Student: The target is a YybH family protein from an unclassified Sphingomonas.

Target sequence: MLVALSTFVALSGAPLATEASAVQLKRPTTEISDPAKVVDAFHAALSTGRPSDALDLLSDDALIFESGHVERSKTEYAAHHAAADAEFAKAVSSVTAKRSGETIGDFAWIASETRTKGTYKGKAVNSLTTETMLLRRVKGSWKIFHIHWSSRKLTS

Starting minibinder: NEEEEEKAEEIIKNLRSIKKSIKQIEEKAKKLKASEDEEEKKMLIATMKIHAEMIEKSIKRIKADLQ

The two are predicted to dock like this:
């Protein structure tokens, strides 16, 4: 719970040059942009004070790893983690430096490296966050079913 | 039919979500009543608001499925 406050939720709302060409060759529709847009929507919802919208993008059994801590459901994340992530995301700004990903049928993975800066609870934040999100399409809707977050502090 | 079965499954799923969120709000409200830590109170309230919004959305989905 408190570990989430000192480790950062990545805000990856502005990926400009993400390349997923191998996935696009297998899926020639607009569906390739949907997984990356879901990741972006998750972070935007947290940073704009709409955490229940972020939860809607998670599968019910989403598995979330951060710094050795685990939530094993959407409800667990909502109960112990989401409020802190939303408060943090509103206090800082994040820029996605790199993103990779691939869509394979009804499965997708999106990996992001995000630089986060700001001030949270009186402390300076300057960190690099790595994030892996796994997504599954069910009944035409992409849901995040796994997140792995890790971060390290950067020197000013 | 398949459409009606799908709607029933979604209604049940949303009801289960509502039950979980009610439990969370009750647990957090009990902690709030006992808390003397202002930061803890703030986070408990924020968490209860999240679950209240989850309930509201689940009710809206149930209503849509009952159309």
């Amino acid at each position: 719970m408190l570990v989430a406050l000192s480790t950062f939720v990545a805000l990856s709302g502005a990926p400009l040059a993400t390349e997923a060409s191998a996935v696009q060759l297998k899926r020639p529709t607009t569906e390739i942009s949907d997984p990356a847009k879901v990741v972006d929507a998750f972070h935007a919802a947290l940073s704009t004070g709409r955490p229940s919208d972020a939860l809607d993008l998670l599968s019910d059994d989403a598995l979330i790893f951060e710094s050795g801590h685990v939530e094993r459901s959407k409800t667990e994340y909502a109960a112990h983690h989401a409020a802190a992530d939303a408060e943090f995301a509103k206090a800082v700004s994040s820029v996605t430096a790199k993103r990779s990903g691939e869509t394979i049928g009804d499965f997708a993975w999106i990996a992001s490296e995000t630089r986060t800066k700001g001030t949270y609870k009186g402390k300076a934040v300057n960190s690099l966050t790595t994030e892996t999100m796994l997504l599954r399409r069910v009944k035409g809707s992409w849901k995040i079913f796994h997140i792995h977050w890790s971060s390290r502090k950067l020197t000013s | 039919n398949e459409e009606e079965e799908e709607k029933a499954e979604e209604i049940i799923k949303n009801l289960r979500s509502i039950k979980k969120s009610i439990k969370q709000i009750e647990e957090k409200a009990k902690k709030l009543k006992a808390s003397e830590d202002e930061e803890e109170k703030k986070m408990l309230i924020a968490t209860m608001k999240i679950h209240a919004e989850m309930i509201e959305k689940s009710i809206k989905r149930i209503k849509a499925d009952l159309q």

Tutor: All the structures and outcomes here are computed predictions about the binding interface, not measurements.

Student: Does K28R together with A46N improve recognition of the target?

Tutor: No, predicted recognition is far worse. In the binder's first helix, Lys28 only grazes the target's Ala79 and His80, whereas Arg28 hydrogen-bonds to the backbone of Ala79. In its second helix, position 46 brushes the target's Ala83 as either alanine or asparagine. These contacts don't explain the loss, and the starting design remains the baseline.

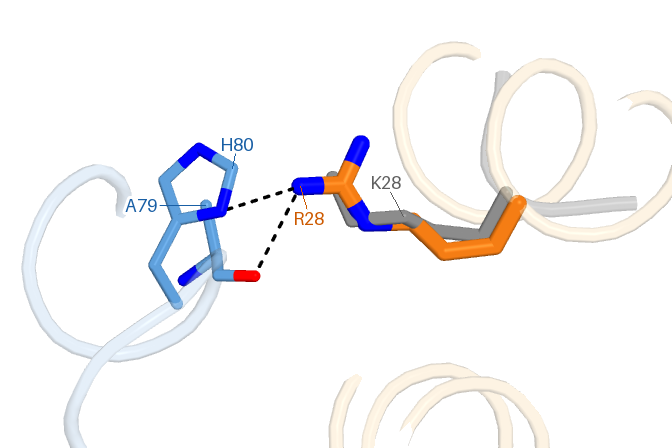
K28R is shown by the target's Ala79 and His80, with the old side chain gray, the new one orange and target residues blue. Each close-up shows one of several predicted models, with close polar atoms joined by dashes; a bond that most other predictions lack is treated as absent in the text.

Student: Suppose M54L is introduced. What happens to binding?

Tutor: It is predicted to weaken. The binder's Met54 rests against the target's Leu55, Lys74 and Ala78, but leucine keeps only Leu55. The binder's Lys57 also loses its hydrogen bond to the target's Ser52. A shorter, branched side chain probably lacks the reach for this patch.

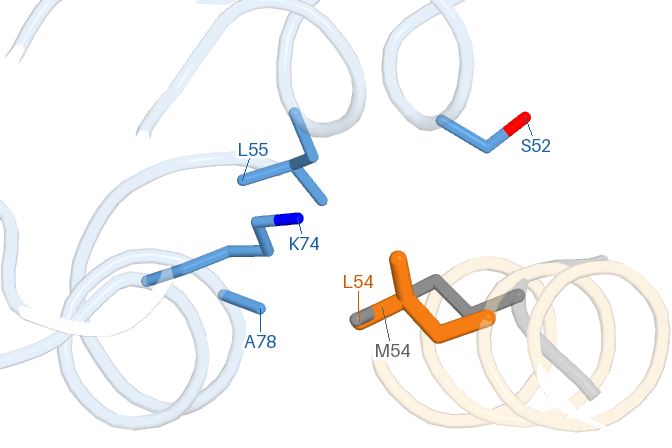
M54L is shown with the target's Ser52, Leu55, Lys74 and Ala78.

Student: How does K20E affect recognition?

Tutor: Predicted recognition suffers greatly. The binder's Lys20 lies against the target's Thr75, and with glutamate there the binder has no reliable placement. The target site carries several acidic residues, so reversing this charge may be unfavorable.

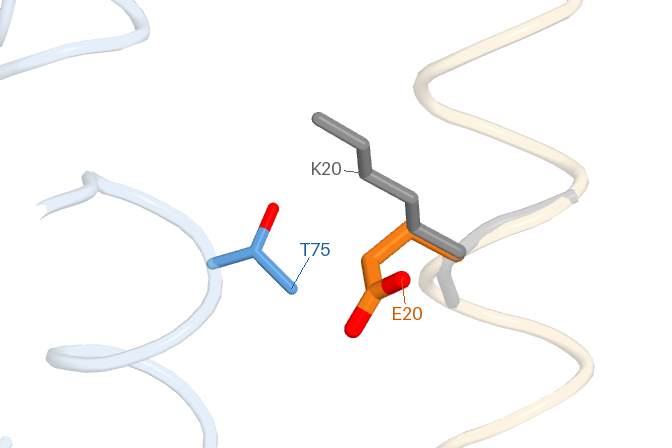
K20E is overlaid on the baseline's pose beside the target's Thr75.

Student: True or false: with E39D, the binder no longer binds as well as the baseline.

Tutor: False; it is predicted to bind about as well. The binder's Glu39 forms a salt bridge with the target's Lys121, which the shorter aspartate gives up. Meanwhile the binder's Met43 gains contact with the target's Glu87, which may compensate. The baseline keeps Glu39.

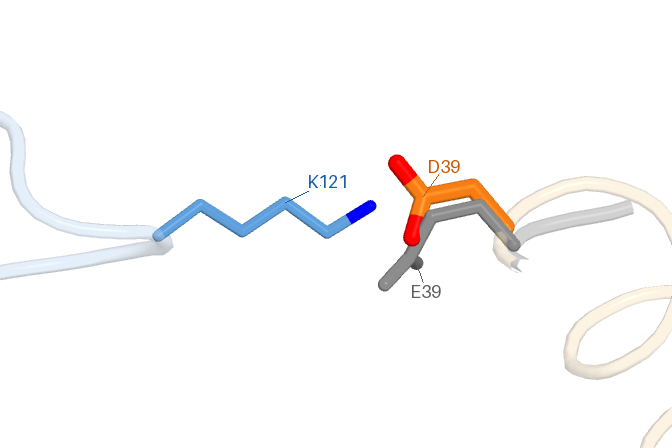
E39D is shown with the target's Lys121.

Student: True or false: the S21N variant binds less tightly than the baseline.

Tutor: False; it is predicted to bind more tightly. Ser21, in the binder's first helix, has no lasting target contact, and asparagine just reaches the target's Thr75. The binder's Lys20 comes off Thr75, and its Lys57 loses the hydrogen bond to the target's Ser52, so the contacts don't account for the gain. S21N joins the baseline.

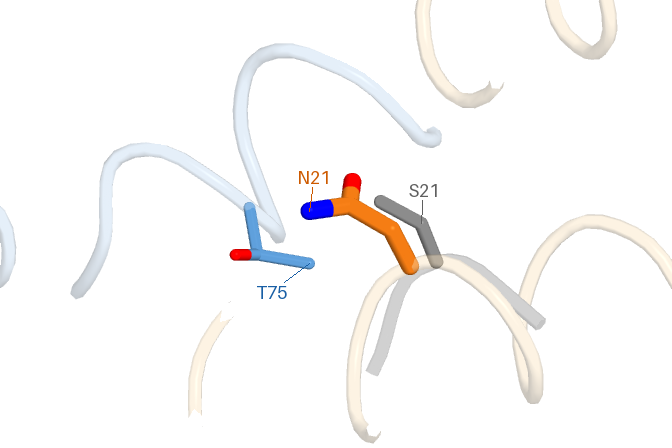
S21N is shown with the target's Thr75.

Student: Briefly, what is the expected effect of E6Y with K57V?

Tutor: They are expected to diminish binding sharply. The binder's Glu6 only skims the target's Lys139, but its Lys57 lies against the target's Ser52 and Asp56 and forms salt bridges with Asp53 and Asp56. The variant cannot be placed with confidence. Valine's inability to pair with those aspartates is a plausible cause, though the two mutations aren't separated.

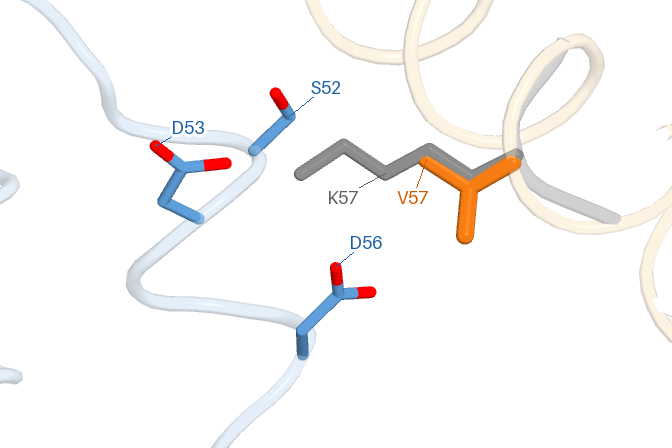
K57V is overlaid on the baseline's pose with the target's Ser52, Asp53 and Asp56.

Student: Do E3V and E53M together improve recognition?

Tutor: No, predicted recognition worsens greatly. The binder's Glu3 has no stable target contact, while its Glu53 sits against the target's Ser52 and hydrogen-bonds to it. With both glutamates replaced by hydrophobic residues, no dependable bound arrangement emerges. Which mutation is responsible is unclear.

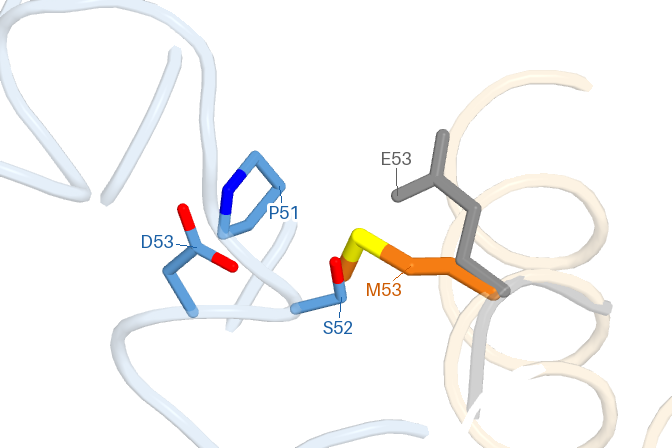
E53M is overlaid on the baseline's pose with the target's Pro51, Ser52 and Asp53.

Student: Suppose K28R comes with E53S. What happens to binding?

Tutor: It is expected to weaken. The binder's Arg28 presses on the target's Ala79 and hydrogen-bonds to its backbone, where lysine only brushes that residue. The binder's Ser53 loses glutamate's hydrogen bond to the target's Ser52 and scarcely reaches it. Neither mutation is isolated, but both variants with Arg28 fall behind despite its added bond.

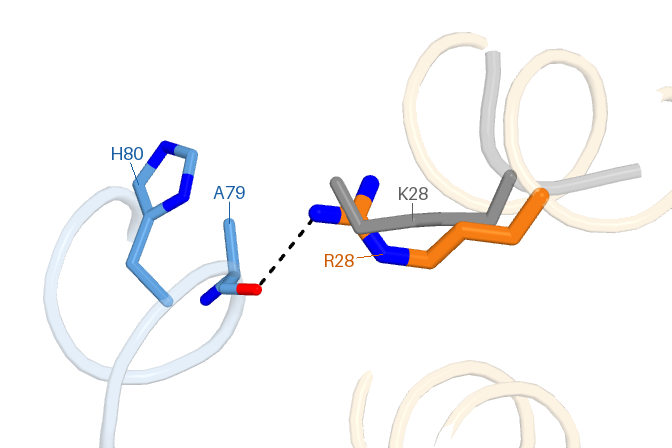
K28R is shown with the target's Ala79 and His80.

Student: What do T47I and I50Y do to recognition?

Tutor: It suffers badly in the prediction. In the middle of the binder's second helix, Thr47 meets the target's Ala79, and Ile50 nestles against the target's Pro51, Ala82 and Ala83. The variant finds no convincing position on the target. Larger side chains may crowd this close fit against small residues, though either mutation could be responsible.

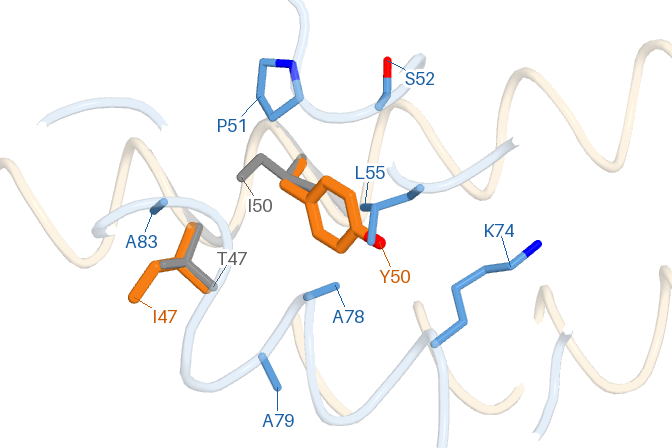
T47I and I50Y are overlaid on the baseline's pose, with target residues including Pro51, Ala79 and Ala83.

Student: True or false: with Q24E, binding falls short of the baseline's.

Tutor: False; predicted binding is about the same. The binder's residue 24 leans on the target's Ala79 as either glutamine or glutamate, suggesting that their shared shape matters more here than charge. Gln24 stays.

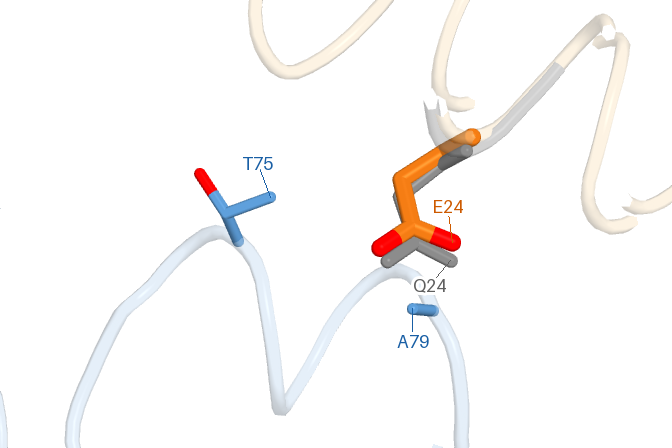
Q24E is shown with the target's Thr75 and Ala79.

Student: True or false: the variant with K42R and H51F binds less tightly than the baseline.

Tutor: False; modelled binding is tighter, and both mutations are carried forward. In the S21N baseline, the binder's Lys42 has no persistent target contact. Arg42 forms a salt bridge with the target's Glu87, although it also approaches the positive charge of the target's Lys121.

The binder's His51 contacts the target's Ala78 and Ala79 and hydrogen-bonds to the latter's backbone. Phe51 gives up that bond but covers the target's Thr75 as well as both alanines, and a nonpolar ring plausibly suits their methyl groups.

Elsewhere, the binder's Gln24 shifts from the target's Ala79 to Thr75, and the binder's Lys28 settles onto Ala79. The binder's Met54 and Lys57 lose packing against the target's Ala78 and Asp56, respectively. The credit belongs to the pair, since neither mutation appears alone.

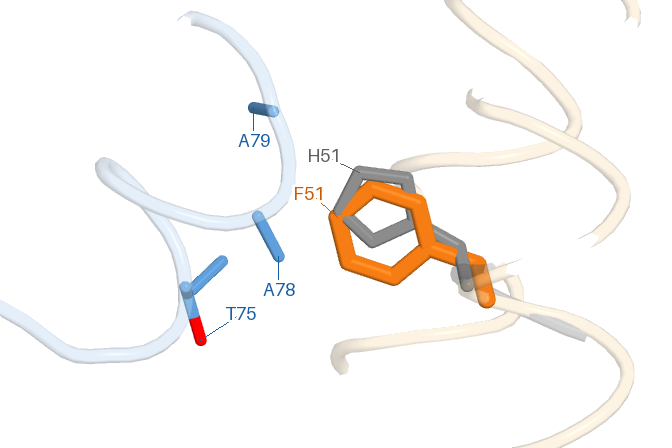
H51F is shown with the target's Thr75, Ala78 and Ala79.

Student: In short, what is the expected effect of K20A?

Tutor: It is expected to have essentially no effect. The binder's Lys20 touches the target's Thr75 again in this baseline, and alanine loses that contact. The contact therefore seems dispensable, which suggests that the trouble with K20E comes from introducing glutamate. The baseline keeps Lys20.

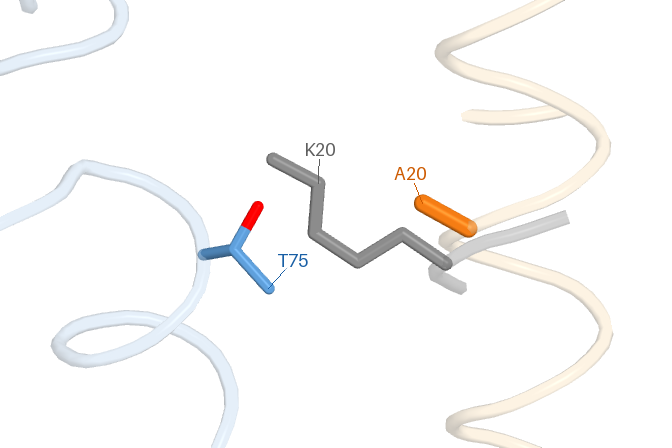
K20A is shown with the target's Thr75.

Student: Does K20A combined with S58D improve recognition?

Tutor: No, predicted recognition is far worse. The binder's Ala20 again leaves the target's Thr75, but since K20A alone is neutral, suspicion falls on S58D. The binder's position 58 has no steady contact either way, and its Lys57 even gains packing against the target's Asp56, so contacts offer no explanation. Aspartate might destabilize the helix or be repelled by the target aspartates that pair with the neighboring Lys57.

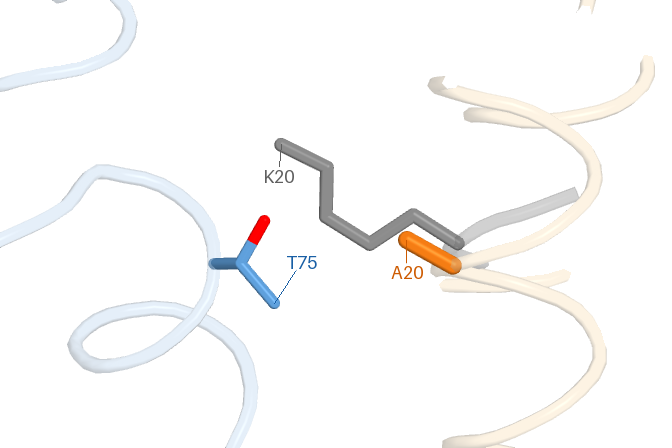
The K20A mutation of this pair is shown with the target's Thr75.

Student: Suppose E38P is introduced. What happens to binding?

Tutor: Little change is predicted. Neither glutamate nor proline at the binder's position 38 engages the target. Proline often disrupts helices, but it may be tolerated this near the start of the second one. The mutation isn't kept.

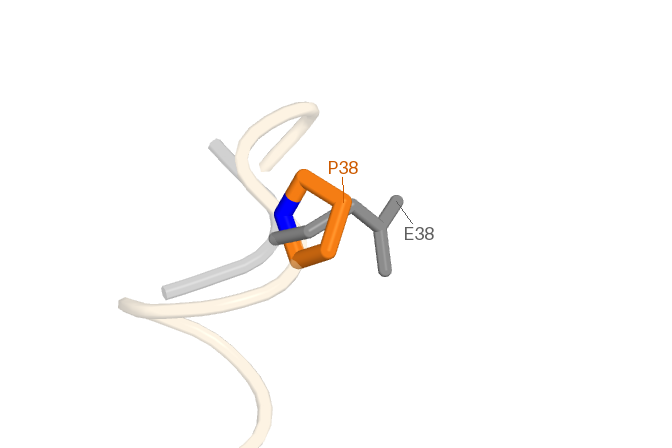
E38P is shown with no target residue near enough to draw.

Student: How do I22T and F51L affect recognition?

Tutor: Predicted recognition looks essentially the same. The binder's position 22 makes no regular target contact before or after. Its Leu51 only grazes the target's Ala78 and Ala79, losing phenylalanine's fuller coverage of them and of Thr75.

However, the binder's Asn21 gains a hydrogen bond to the target's Thr75, and the binder's Lys28 gains one to the backbone of the target's Ala79. The binder's Gln24 moves from Thr75 back to Ala79, while its Lys57 comes away from the target's Ser52. The new bonds may offset the lost packing, so the ring doesn't seem indispensable. The baseline is unchanged.

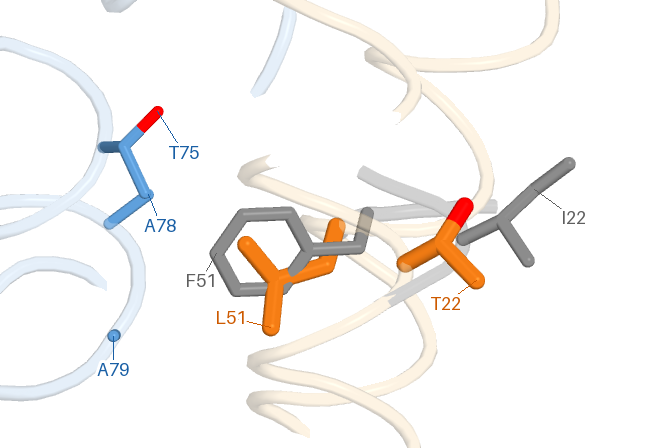
F51L and I22T are shown with the target's Thr75, Ala78 and Ala79.

Student: True or false: with E39R and I50M, the binder no longer matches the baseline.

Tutor: True, it is predicted to bind less well. The binder's Glu39 pairs with the target's Lys121 while lying near the target's like-charged Glu87. Arg39 reverses that, pairing with Glu87 and lying against Lys121, and the binder's Arg42 is no longer close to that lysine.

The binder's Met50 keeps isoleucine's contacts with the target's Pro51 and Ala82, loses Ala83, and adds Leu55 and Ala78. Compact isoleucine may fit better despite touching fewer residues, but the charge reversal could equally be the cause.

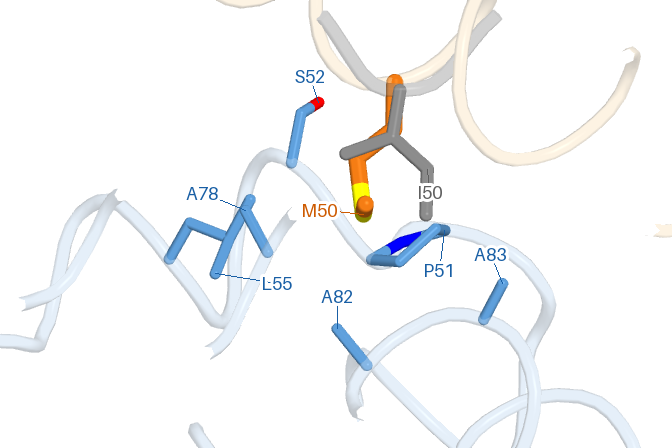
I50M is shown with the target's Pro51, Ser52, Leu55, Ala78, Ala82 and Ala83.

Student: What is the expected effect of M54A?

Tutor: It is expected to diminish binding greatly. The binder's Met54 rests on the target's Leu55, which alanine cannot reach. The binder's Arg61 also loses its salt bridge to the target's Asp56, and new hydrogen bonds from the binder's Lys57 to the target's Ser52 don't make up the difference. Together with M54L, this suggests that the position needs a long hydrophobic side chain.

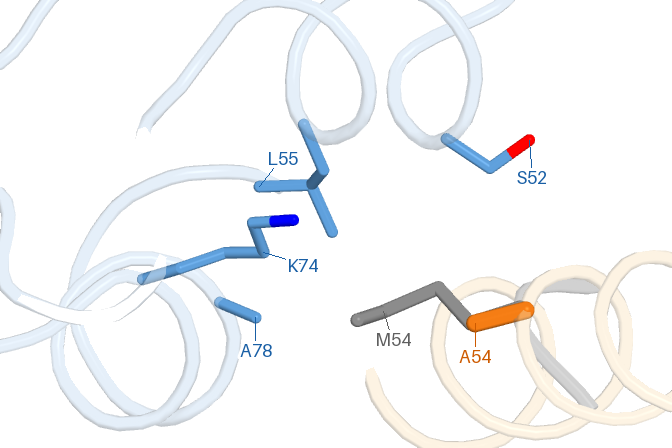
M54A is shown with the target's Ser52, Leu55, Lys74 and Ala78.

Student: Does E53A improve recognition?

Tutor: No; predicted recognition is about unchanged, and Glu53 stays. Alanine loses the hydrogen bond from the binder's Glu53 to the target's Ser52, leaving only a glancing contact. That bond thus appears optional, and its loss alone is unlikely to explain the variants containing E53M or E53S.

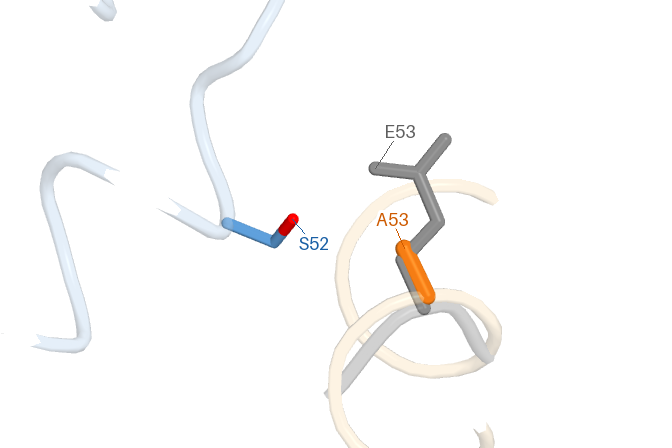
E53A is shown with the target's Ser52.

Student: Which design comes out best overall?

Tutor: The one carrying S21N, K42R and H51F. It is predicted to bind better than the starting design, and its interface is modelled with confidence.

Final sequence: NEEEEEKAEEIIKNLRSIKKNIKQIEEKAKKLKASEDEEEKRMLIATMKIFAEMIEKSIKRIKADLQ

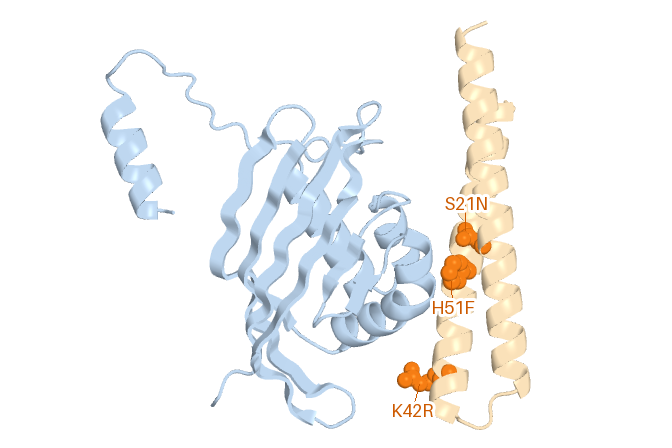
The whole final complex is shown with the target pale blue, the binder pale orange and the side chains from S21N, K42R and H51F as orange spheres.

Student: What does this target want from a binder?

Tutor: The predictions favor a largely nonpolar face on the binder's second helix. Its Met43, Thr47, Ile50 and Phe51 cover the target's Pro51, Thr75 and alanines 78, 79, 82, 83 and 84. The clearest requirement is the binder's long, flexible Met54 against the target's Leu55. Phenylalanine suits binder position 51, though leucine is tolerated alongside I22T.

Complementary charges flank that face. The binder's Lys57 and Arg61 meet the acidic patch of the target's Asp53 and Asp56, while the binder's Arg42 and Glu39 pair with the target's Glu87 and Lys121, the latter bridge seemingly optional. On the binder's first helix, asparagine is favored over serine at 21, and Gln24 and Lys28 add packing. Binder positions 20 and 53 each accept alanine.

The predictions argue against shortening the binder's Met54, or placing an acidic residue at its position 20 and probably 58. With less certainty, because the mutations come in pairs, they also discourage removing its Lys57, enlarging its Thr47 and Ile50, or putting arginine at 28.